# Fitting an antibody to a MafI family immunity protein

The site on this MafI family immunity protein from Bradyrhizobium sets aromatic and aliphatic side chains among charged ones, most of them acidic. A binder must cover the nonpolar surface without stranding polar groups away from water. Ours is an antibody Fv. Its structures and binding effects are all predictions, drawn from modelled interfaces rather than experiments.

Target sequence: MAIDRAVLWRQLKEGLTHLLDSMAPQLAAEDRKLVMEFIDNREFGLALEWLHSVIAEKNLRPSASEASEIQRLAALMHIELP

Starting design: VH: EVQLQQSGAELVKPGASVKLSCTASGFSIGNVWMHWVKQRPEQGLEWIGRILTLIGNIKYDPKFQGKATITADTSSNTAYLQLSSLTSEDTAVYYCARFQQVSYWGQGTTLTVSS VL: DIVLTQSQKFMSTSVGDRVSVTCKASQNVRNFLAWYQQKPGQSPKALIYSASNRYSGVPDRFTGSGSGTDFTLTISNVQSEDLAEYFCQQSYSDPYTFGGGTKLEIK

The two are predicted to dock like this:
């Protein structure tokens, strides 16, 4: 019924890791490390929510492709980002 | 209009506890990092900690660990700072703040701890 | 903790002058540095974020510069209403820390 969970989790891990690597030049080291820890522990929702909150709090400027990827990953996880 | 309204001045005795409040209008405190800052003339501004209620994250400066407790109530849109075992070192002005593109600091609450 | 040092505790100037307030971080904070203004009897007001970007409503005469460890807030064409204390603040690493402040006096 559901798409293979292993396929979904691999897609989330790969997408979030790529997004994190793309945004790394803008991120403080502690924030990058925490997002990576969430990804490594399969806390994909927390990874995205933390990254989104850091963007707002620290006035980061994601590219158009990074902003689009954030929304795509949120949709895959059925998360509403404020 | 965005505003942070803090509770009124407090005069308390050493050893007591106090709970300061900060009510937001114009935004939901549940979706943002809310910070508390202590100000004394000789020690300047000191970050106490922050709360992000969206994901249940609370962080304190280690020197306020055990002294300060930060909470929030999204239904009343109010953040709280509780300070315990008060001493004269806790006499200060306390601010709540949101650190974003527009300056959102409360007006400050003066706490005086005096025997 | 990252220590922010504002070496000048007091500065005196005249209307129309240009002044620079400095802030030195004990560690590289990249551009995660903000500047605040606090007028007597008031709460702090944010001036600059990300080292060099003005908050909405902040006059053009306030300019932030620097990155890494050395930062400057420059006030050109100083006005009498600029009488205040100025603080830097870093958000690179927890705990967030503030500079000791620089009080600007107008002659």
């Amino acid at each position: 019924m559901a798409i293979d969970r292993a396929v979904l989790w691999r897609q989330l891990k790969e997408g979030l890791t790529h997004l994190l690597d793309s945004m790394a030049p803008q991120l403080a080291a502690e924030d990058r490390k925490l997002v990576m820890e969430f990804i490594d522990n399969r806390e994909f929702g927390l990874a995205l929510e933390w990254l989104h909150s850091v963007i707002a709090e620290k006035n980061l400027r994601p590219s158009a492709s990074e902003a689009s990827e954030i929304q795509r990953l949120a949709a895959l996880m059925h998360i509403e980002l404020p | 209009e965005v505003q942070l309204q803090q509770s009124g001045a407090e005069l308390v005795k050493p050893g007591a506890s106090v709970k300061l409040s900060c009510t937001a209008s114009g935004f939901s405190i549940g979706n943002v990092w809310m910070h508390w800052v202590k100000q004394r003339p000789e020690q300047g501004l000191e970050w106490i900690g922050r709360i992000l209620t969206l994901i249940g994250n609370i962080k304190y400066d280690p020197k306020f660990q055990g002294k300060a407790t930060i909470t929030a109530d999204t239904s009343s849109n109010t953040a709280y700072l509780q300070l315990s075992s008060l001493t004269s070192e806790d006499t200060a002005v306390y601010y709540c703040a949101r650190f974003q593109q527009v300056s959102y600091w409360g007006q400050g609450t003066t706490l005086t701890v005096s025997s | 903790d990252i220590v922010l040092t504002q070496s000048q505790k007091f500065m005196s100037t005249s209307v129309g002058d240009r002044v620079s307030v400095t802030c030195k971080a004990s560690q590289n904070v990249r551009n995660f540095l903000a500047w605040y203004q606090q007028k007597p009897g008031q709460s702090p007001k944010a001036l600059i974020y990300s080292a060099s970007n003005r908050y909405s409503g902040v006059p053009d005469r306030f300019t932030g510069s620097g990155s890494g460890t050395d930062f400057t807030l420059t006030i050109s064409n100083v006005q009498s209403e600029d009488l205040a204390e100025y603080f830097c603040q870093q958000s690179y690493s927890d705990p967030y820390t503030f500079g000791g402040g620089t009080k600007l006096e107008i002659k």

Numbering is sequential along each chain. Binder residues are marked heavy or light, and all others belong to the target. Each mutant is compared with the working design, the best found so far.

## 1. Heavy position 52, L to F

Predicted affinity following L to F at heavy position 52 turns out lower. The leucine, in CDR-H2, only grazes S53, whereas phenylalanine lies against both W50 and S53. Heavy Q101 also gains a backbone hydrogen bond with A56. These gains do not explain the decline, though the ring may be too bulky here.

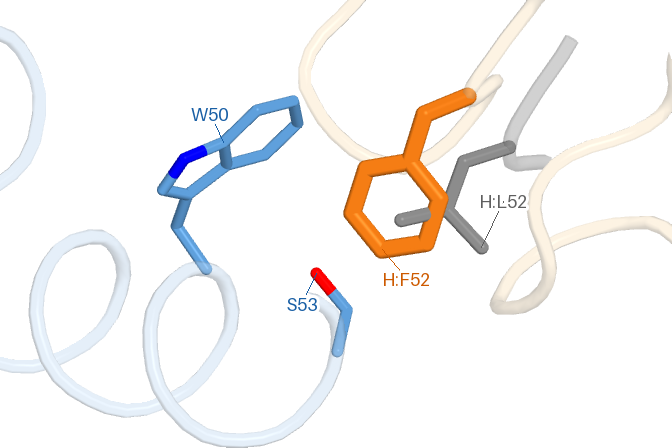
Heavy L to F at position 52 beside W50 and S53, with the old side chain gray, the new one orange and target residues blue. Each close-up shows one of several predicted models, with close polar atoms joined by dashes; the discussion ignores those that don't recur across predictions.

## 2. Light position 96, Y to W

Y to W at light position 96, placed in the working design, shifts predicted binding very unfavorably. The CDR-L3 tyrosine hydrogen-bonds to E57, while the mutant cannot be placed reliably. The larger indole probably cannot offer a donor where the hydroxyl does.

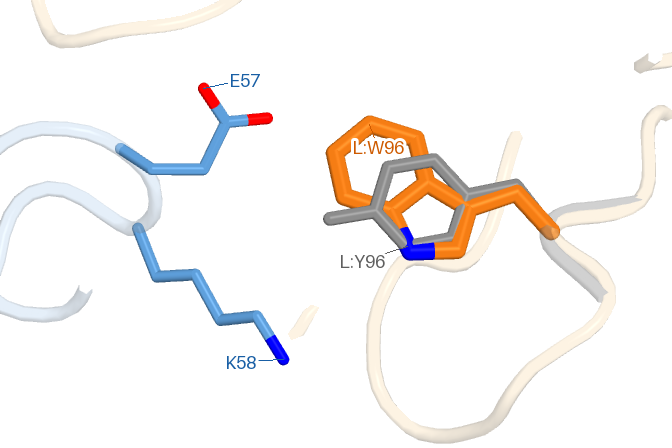
Light Y to W at position 96, overlaid on the earlier pose, with E57 and K58.

## 3. Light position 55, Y to L

Our model estimates that Y to L at light position 55 greatly diminishes binding. This CDR-L2 tyrosine merely brushes N59, yet the mutant's binding mode is uncertain. So faint a contact hardly explains the loss; the ring may support neighbouring loops.

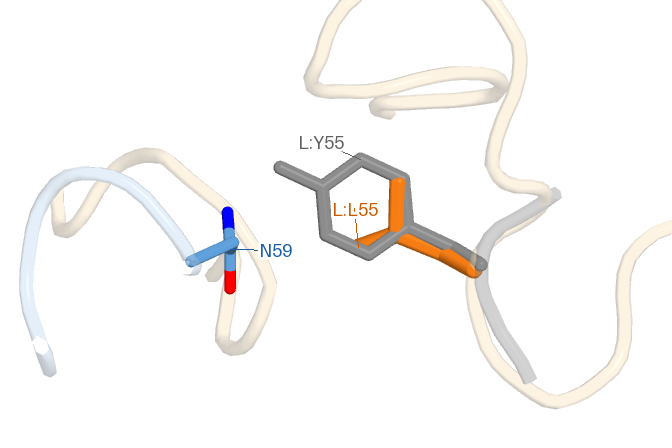
Light Y to L at position 55, overlaid on the earlier pose, with N59.

## 4. Light position 94, D to L

Checked in silico, D to L at light position 94 looks like a major downgrade. The CDR-L3 aspartate hydrogen-bonds to E30 through its backbone, despite their like charges. Leucine removes that charge, but no dependable complex emerges. Relieving the repulsion is apparently not enough.

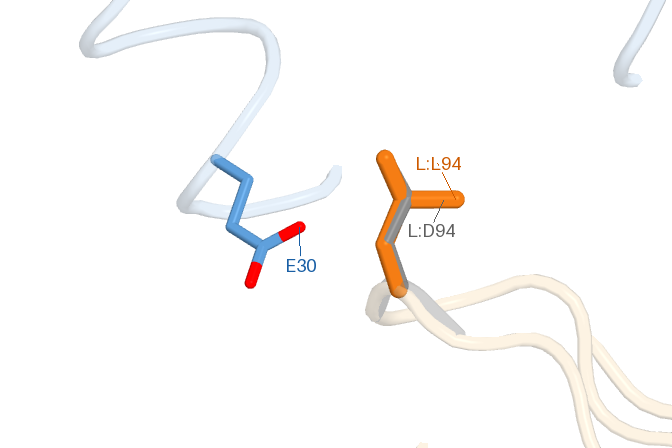
Light D to L at position 94, overlaid on the earlier pose, with E30.

## 5. Light position 30, R to E

With R to E at light position 30, computed affinity falls. The CDR-L1 arginine hydrogen-bonds to the backbone of P25 and L27, which glutamate scarcely reaches. A carboxylate cannot donate to backbone carbonyls, the likely cause. Heavy W33 also loses contact with K58, and light S93 its hydrogen bond to E30.

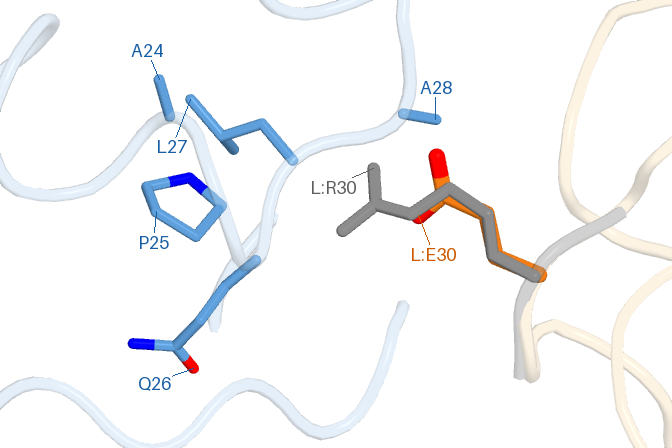
Light R to E at position 30, with the target stretch from A24 to A28.

## 6. Heavy position 55, I to N

Introducing I to N at heavy position 55 moves predicted binding unfavorably. Both side chains rest on L46 and W50, but an amide presumably suits this nonpolar patch less well. Heavy W33 exchanges packing on K58 for packing on S53, and the heavy Q101 backbone gains a hydrogen bond to N59.

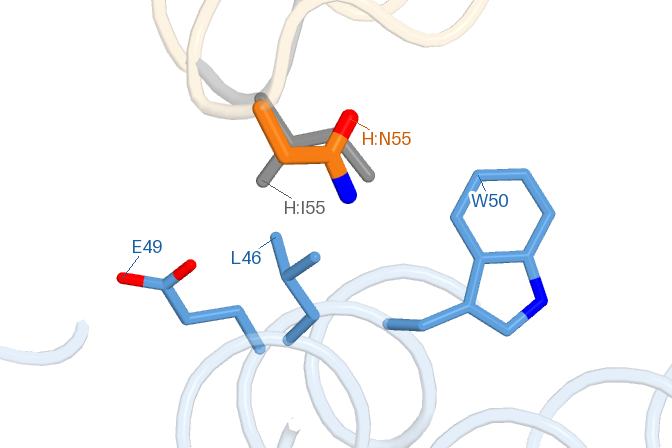
Heavy I to N at position 55, with L46, E49 and W50.

## 7. Light position 50, S to T

Our model estimates that S to T at light position 50 sharply weakens binding. The CDR-L2 serine makes only glancing contact with K58 and N59, and the mutant's placement is doubtful. The added methyl may crowd this spot, although the contacts do not establish that.

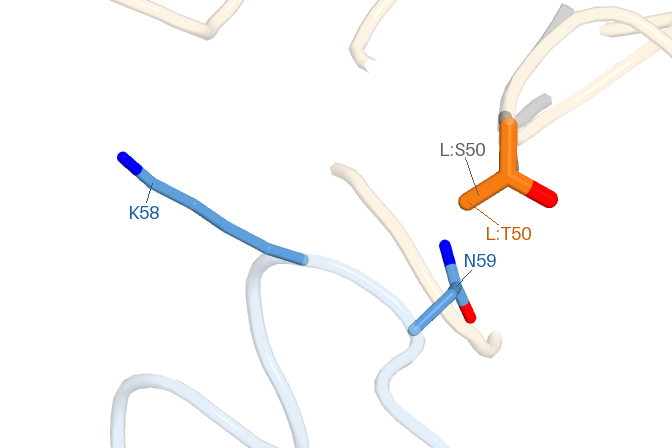
Light S to T at position 50, with K58 and N59.

## 8. Light position 96, Y to R

In silico, Y to R at light position 96 looks like a severe downgrade. Arginine could in principle replace the hydrogen bond to E57 with a salt bridge, yet no convincing complex forms. Since tryptophan also fares badly, tyrosine's particular shape and reach seem to matter.

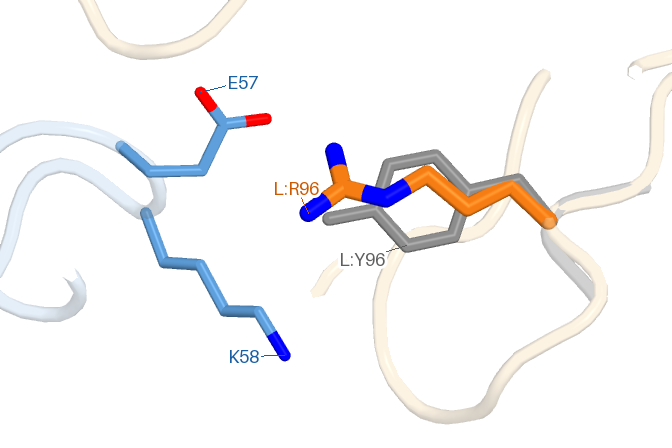
Light Y to R at position 96, overlaid on the earlier pose, with E57 and K58.

## 9. Light position 94, D to Y

Predicted affinity after D to Y at light position 94 is about unchanged, so aspartate stays. Tyrosine packs against E30, replacing both the backbone hydrogen bond and the repulsion. Heavy R50 meets target W50, while light S91 packs on K58 and light Y96 hydrogen-bonds to it. However, heavy W33 leaves K58 and light S93 loses its bond to E30. Gains and losses plausibly cancel.

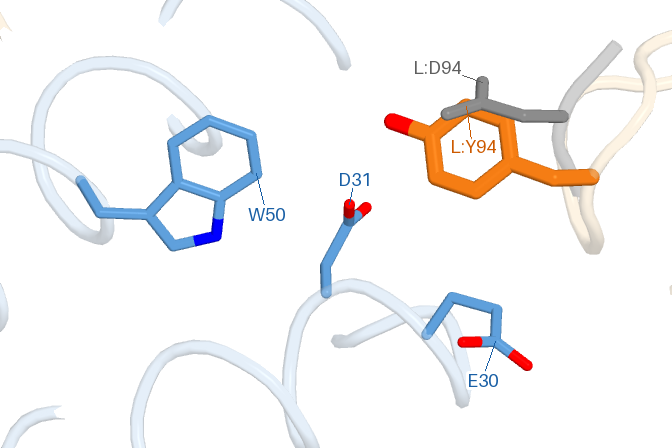
Light D to Y at position 94, with E30, D31 and W50.

## 10. Heavy position 35, H to P

Placing H to P at heavy position 35 in the working design strongly reduces predicted binding. The histidine hydrogen-bonds to E57, and with proline the binding mode is unresolved. Proline has no donor and may also distort the end of CDR-H1.

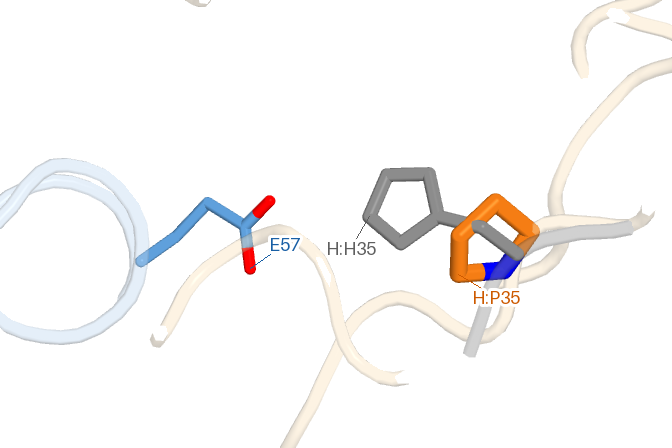
Heavy H to P at position 35, overlaid on the earlier pose, with E57.

## 11. Light position 94, D to F

Our model estimates that D to F at light position 94 greatly lowers affinity. Aspartate's backbone bond to E30 gives way to an uncertain interface. Tyrosine is tolerated, so its hydroxyl may make a ring acceptable here, though no contact demonstrates this.

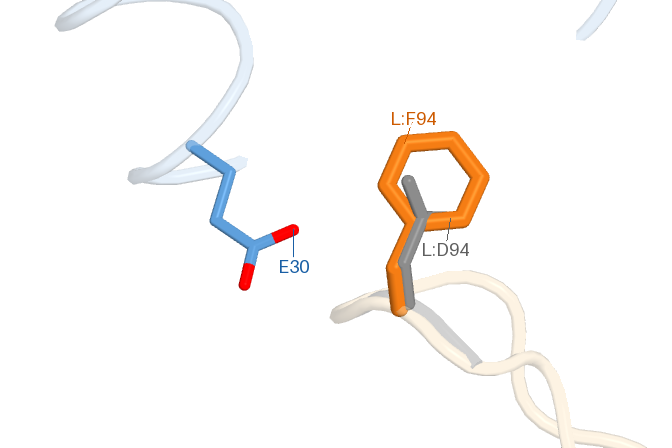
Light D to F at position 94, overlaid on the earlier pose, with E30.

## 12. Light position 32, F to Q

Checked in silico, F to Q at light position 32 looks like an upgrade, and this mutant becomes the working design. The CDR-L1 phenylalanine packs against L27, A28, K58 and L60; glutamine instead hydrogen-bonds to the Q26 backbone. The backbones of heavy Q101 and light Y92 gain bonds to N59 and K58, respectively, while light R30 loses its bond to L27. Accessible target backbone may suit an amide better than a ring.

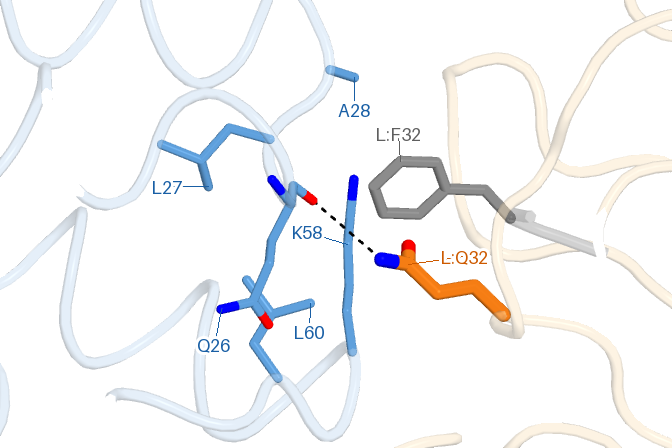
Light F to Q at position 32, with Q26, L27, A28, K58 and L60.

## 13. Light position 94, D to N

Computed affinity following D to N at light position 94 turns out much lower. Asparagine keeps aspartate's shape without the charge facing E30, yet yields no trustworthy complex. Neither size nor polarity alone accounts for the results at this position.

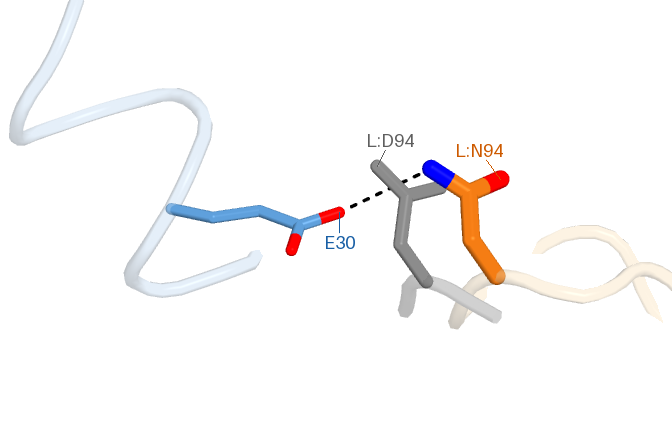
Light D to N at position 94, overlaid on the earlier pose, with E30.

## 14. Heavy position 57, N to L

N to L at heavy position 57 shifts predicted binding steeply downward. Both residues pack against W50 from CDR-H2, but heavy W33 loses its hydrogen bond to S53 and its packing on V54 and K58. Heavy R50 also approaches the like-charged K58. The damage therefore appears indirect.

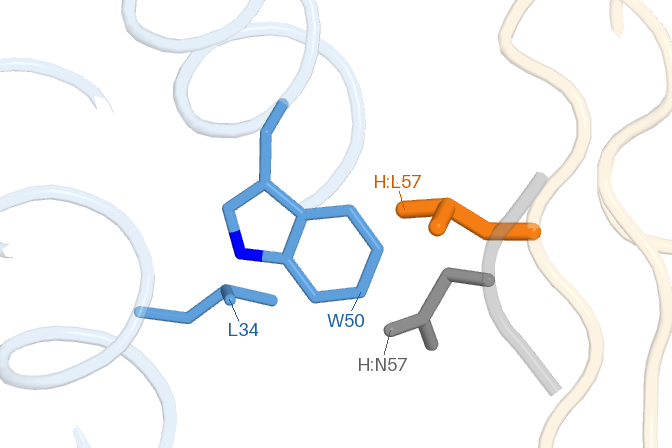
Heavy N to L at position 57, with L34 and W50.

## 15. Heavy position 52, L to V

Our model estimates that L to V at heavy position 52 boosts binding, so valine joins light Q32 in the working design. Leucine by now packs on W50, as does valine. Heavy N57 leaves W50, heavy Q101 loses its bond to N59, and light D94 nears the like-charged D31. None of this explains the gain, but together with the phenylalanine result it suggests that a compact side chain fits best.

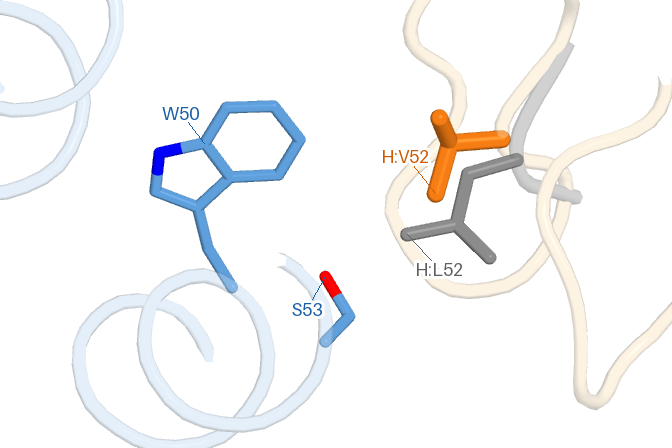
Heavy L to V at position 52, with W50 and S53.

## 16. Heavy position 33, W to P

In silico, W to P at heavy position 33 looks like a drastic downgrade. The CDR-H1 tryptophan covers W50, S53, V54, E57 and K58 and hydrogen-bonds to S53. The proline mutant has no reliable placement, probably because it removes that broad surface and constrains the backbone.

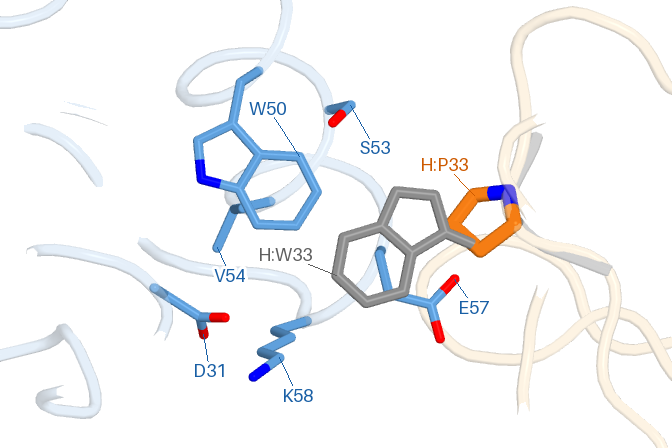
Heavy W to P at position 33, overlaid on the earlier pose, with D31, W50, S53, V54, E57 and K58.

## The resulting design

The best design carries F to Q at light position 32 and L to V at heavy position 52. Its interface is modelled with confidence, and its predicted binding is far better than the starting design's.

Final design: VH: EVQLQQSGAELVKPGASVKLSCTASGFSIGNVWMHWVKQRPEQGLEWIGRIVTLIGNIKYDPKFQGKATITADTSSNTAYLQLSSLTSEDTAVYYCARFQQVSYWGQGTTLTVSS VL: DIVLTQSQKFMSTSVGDRVSVTCKASQNVRNQLAWYQQKPGQSPKALIYSASNRYSGVPDRFTGSGSGTDFTLTISNVQSEDLAEYFCQQSYSDPYTFGGGTKLEIK

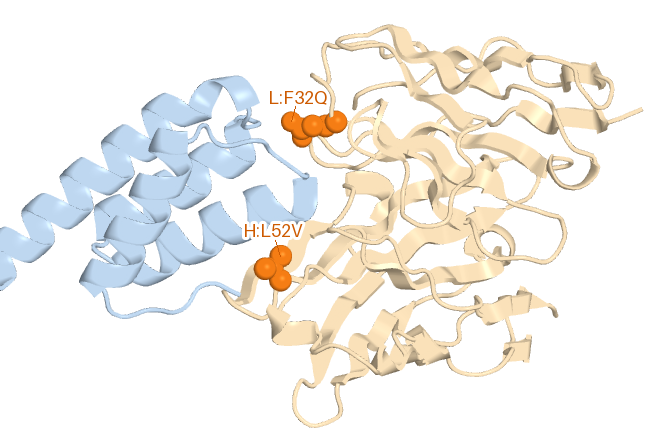
The final complex, with the target pale blue, the binder pale orange and the mutated side chains as orange spheres.

## What the target asks of a binder

Around the helix bearing W50, the predictions favor a broad tryptophan at heavy 33, a compact valine at heavy 52, and a nonpolar isoleucine at heavy 55 covering F38, L46 and W50. They favor hydrogen-bonding partners elsewhere: heavy H35 and light Y96 for E57, and light R30 and Q32 for the backbone of P25 and Q26. Light S93 and the light D94 backbone hold E30, and tyrosine is the only tested substitute tolerated at light 94.

The predictions argue against proline at heavy 33 or 35, extra bulk at heavy 52 or light 50, an amide at heavy 55, an acid at light 30, and tryptophan or arginine at light 96. They also favor keeping light Y55 and heavy N57, whose sparse contacts understate the predicted cost of changing them to leucine.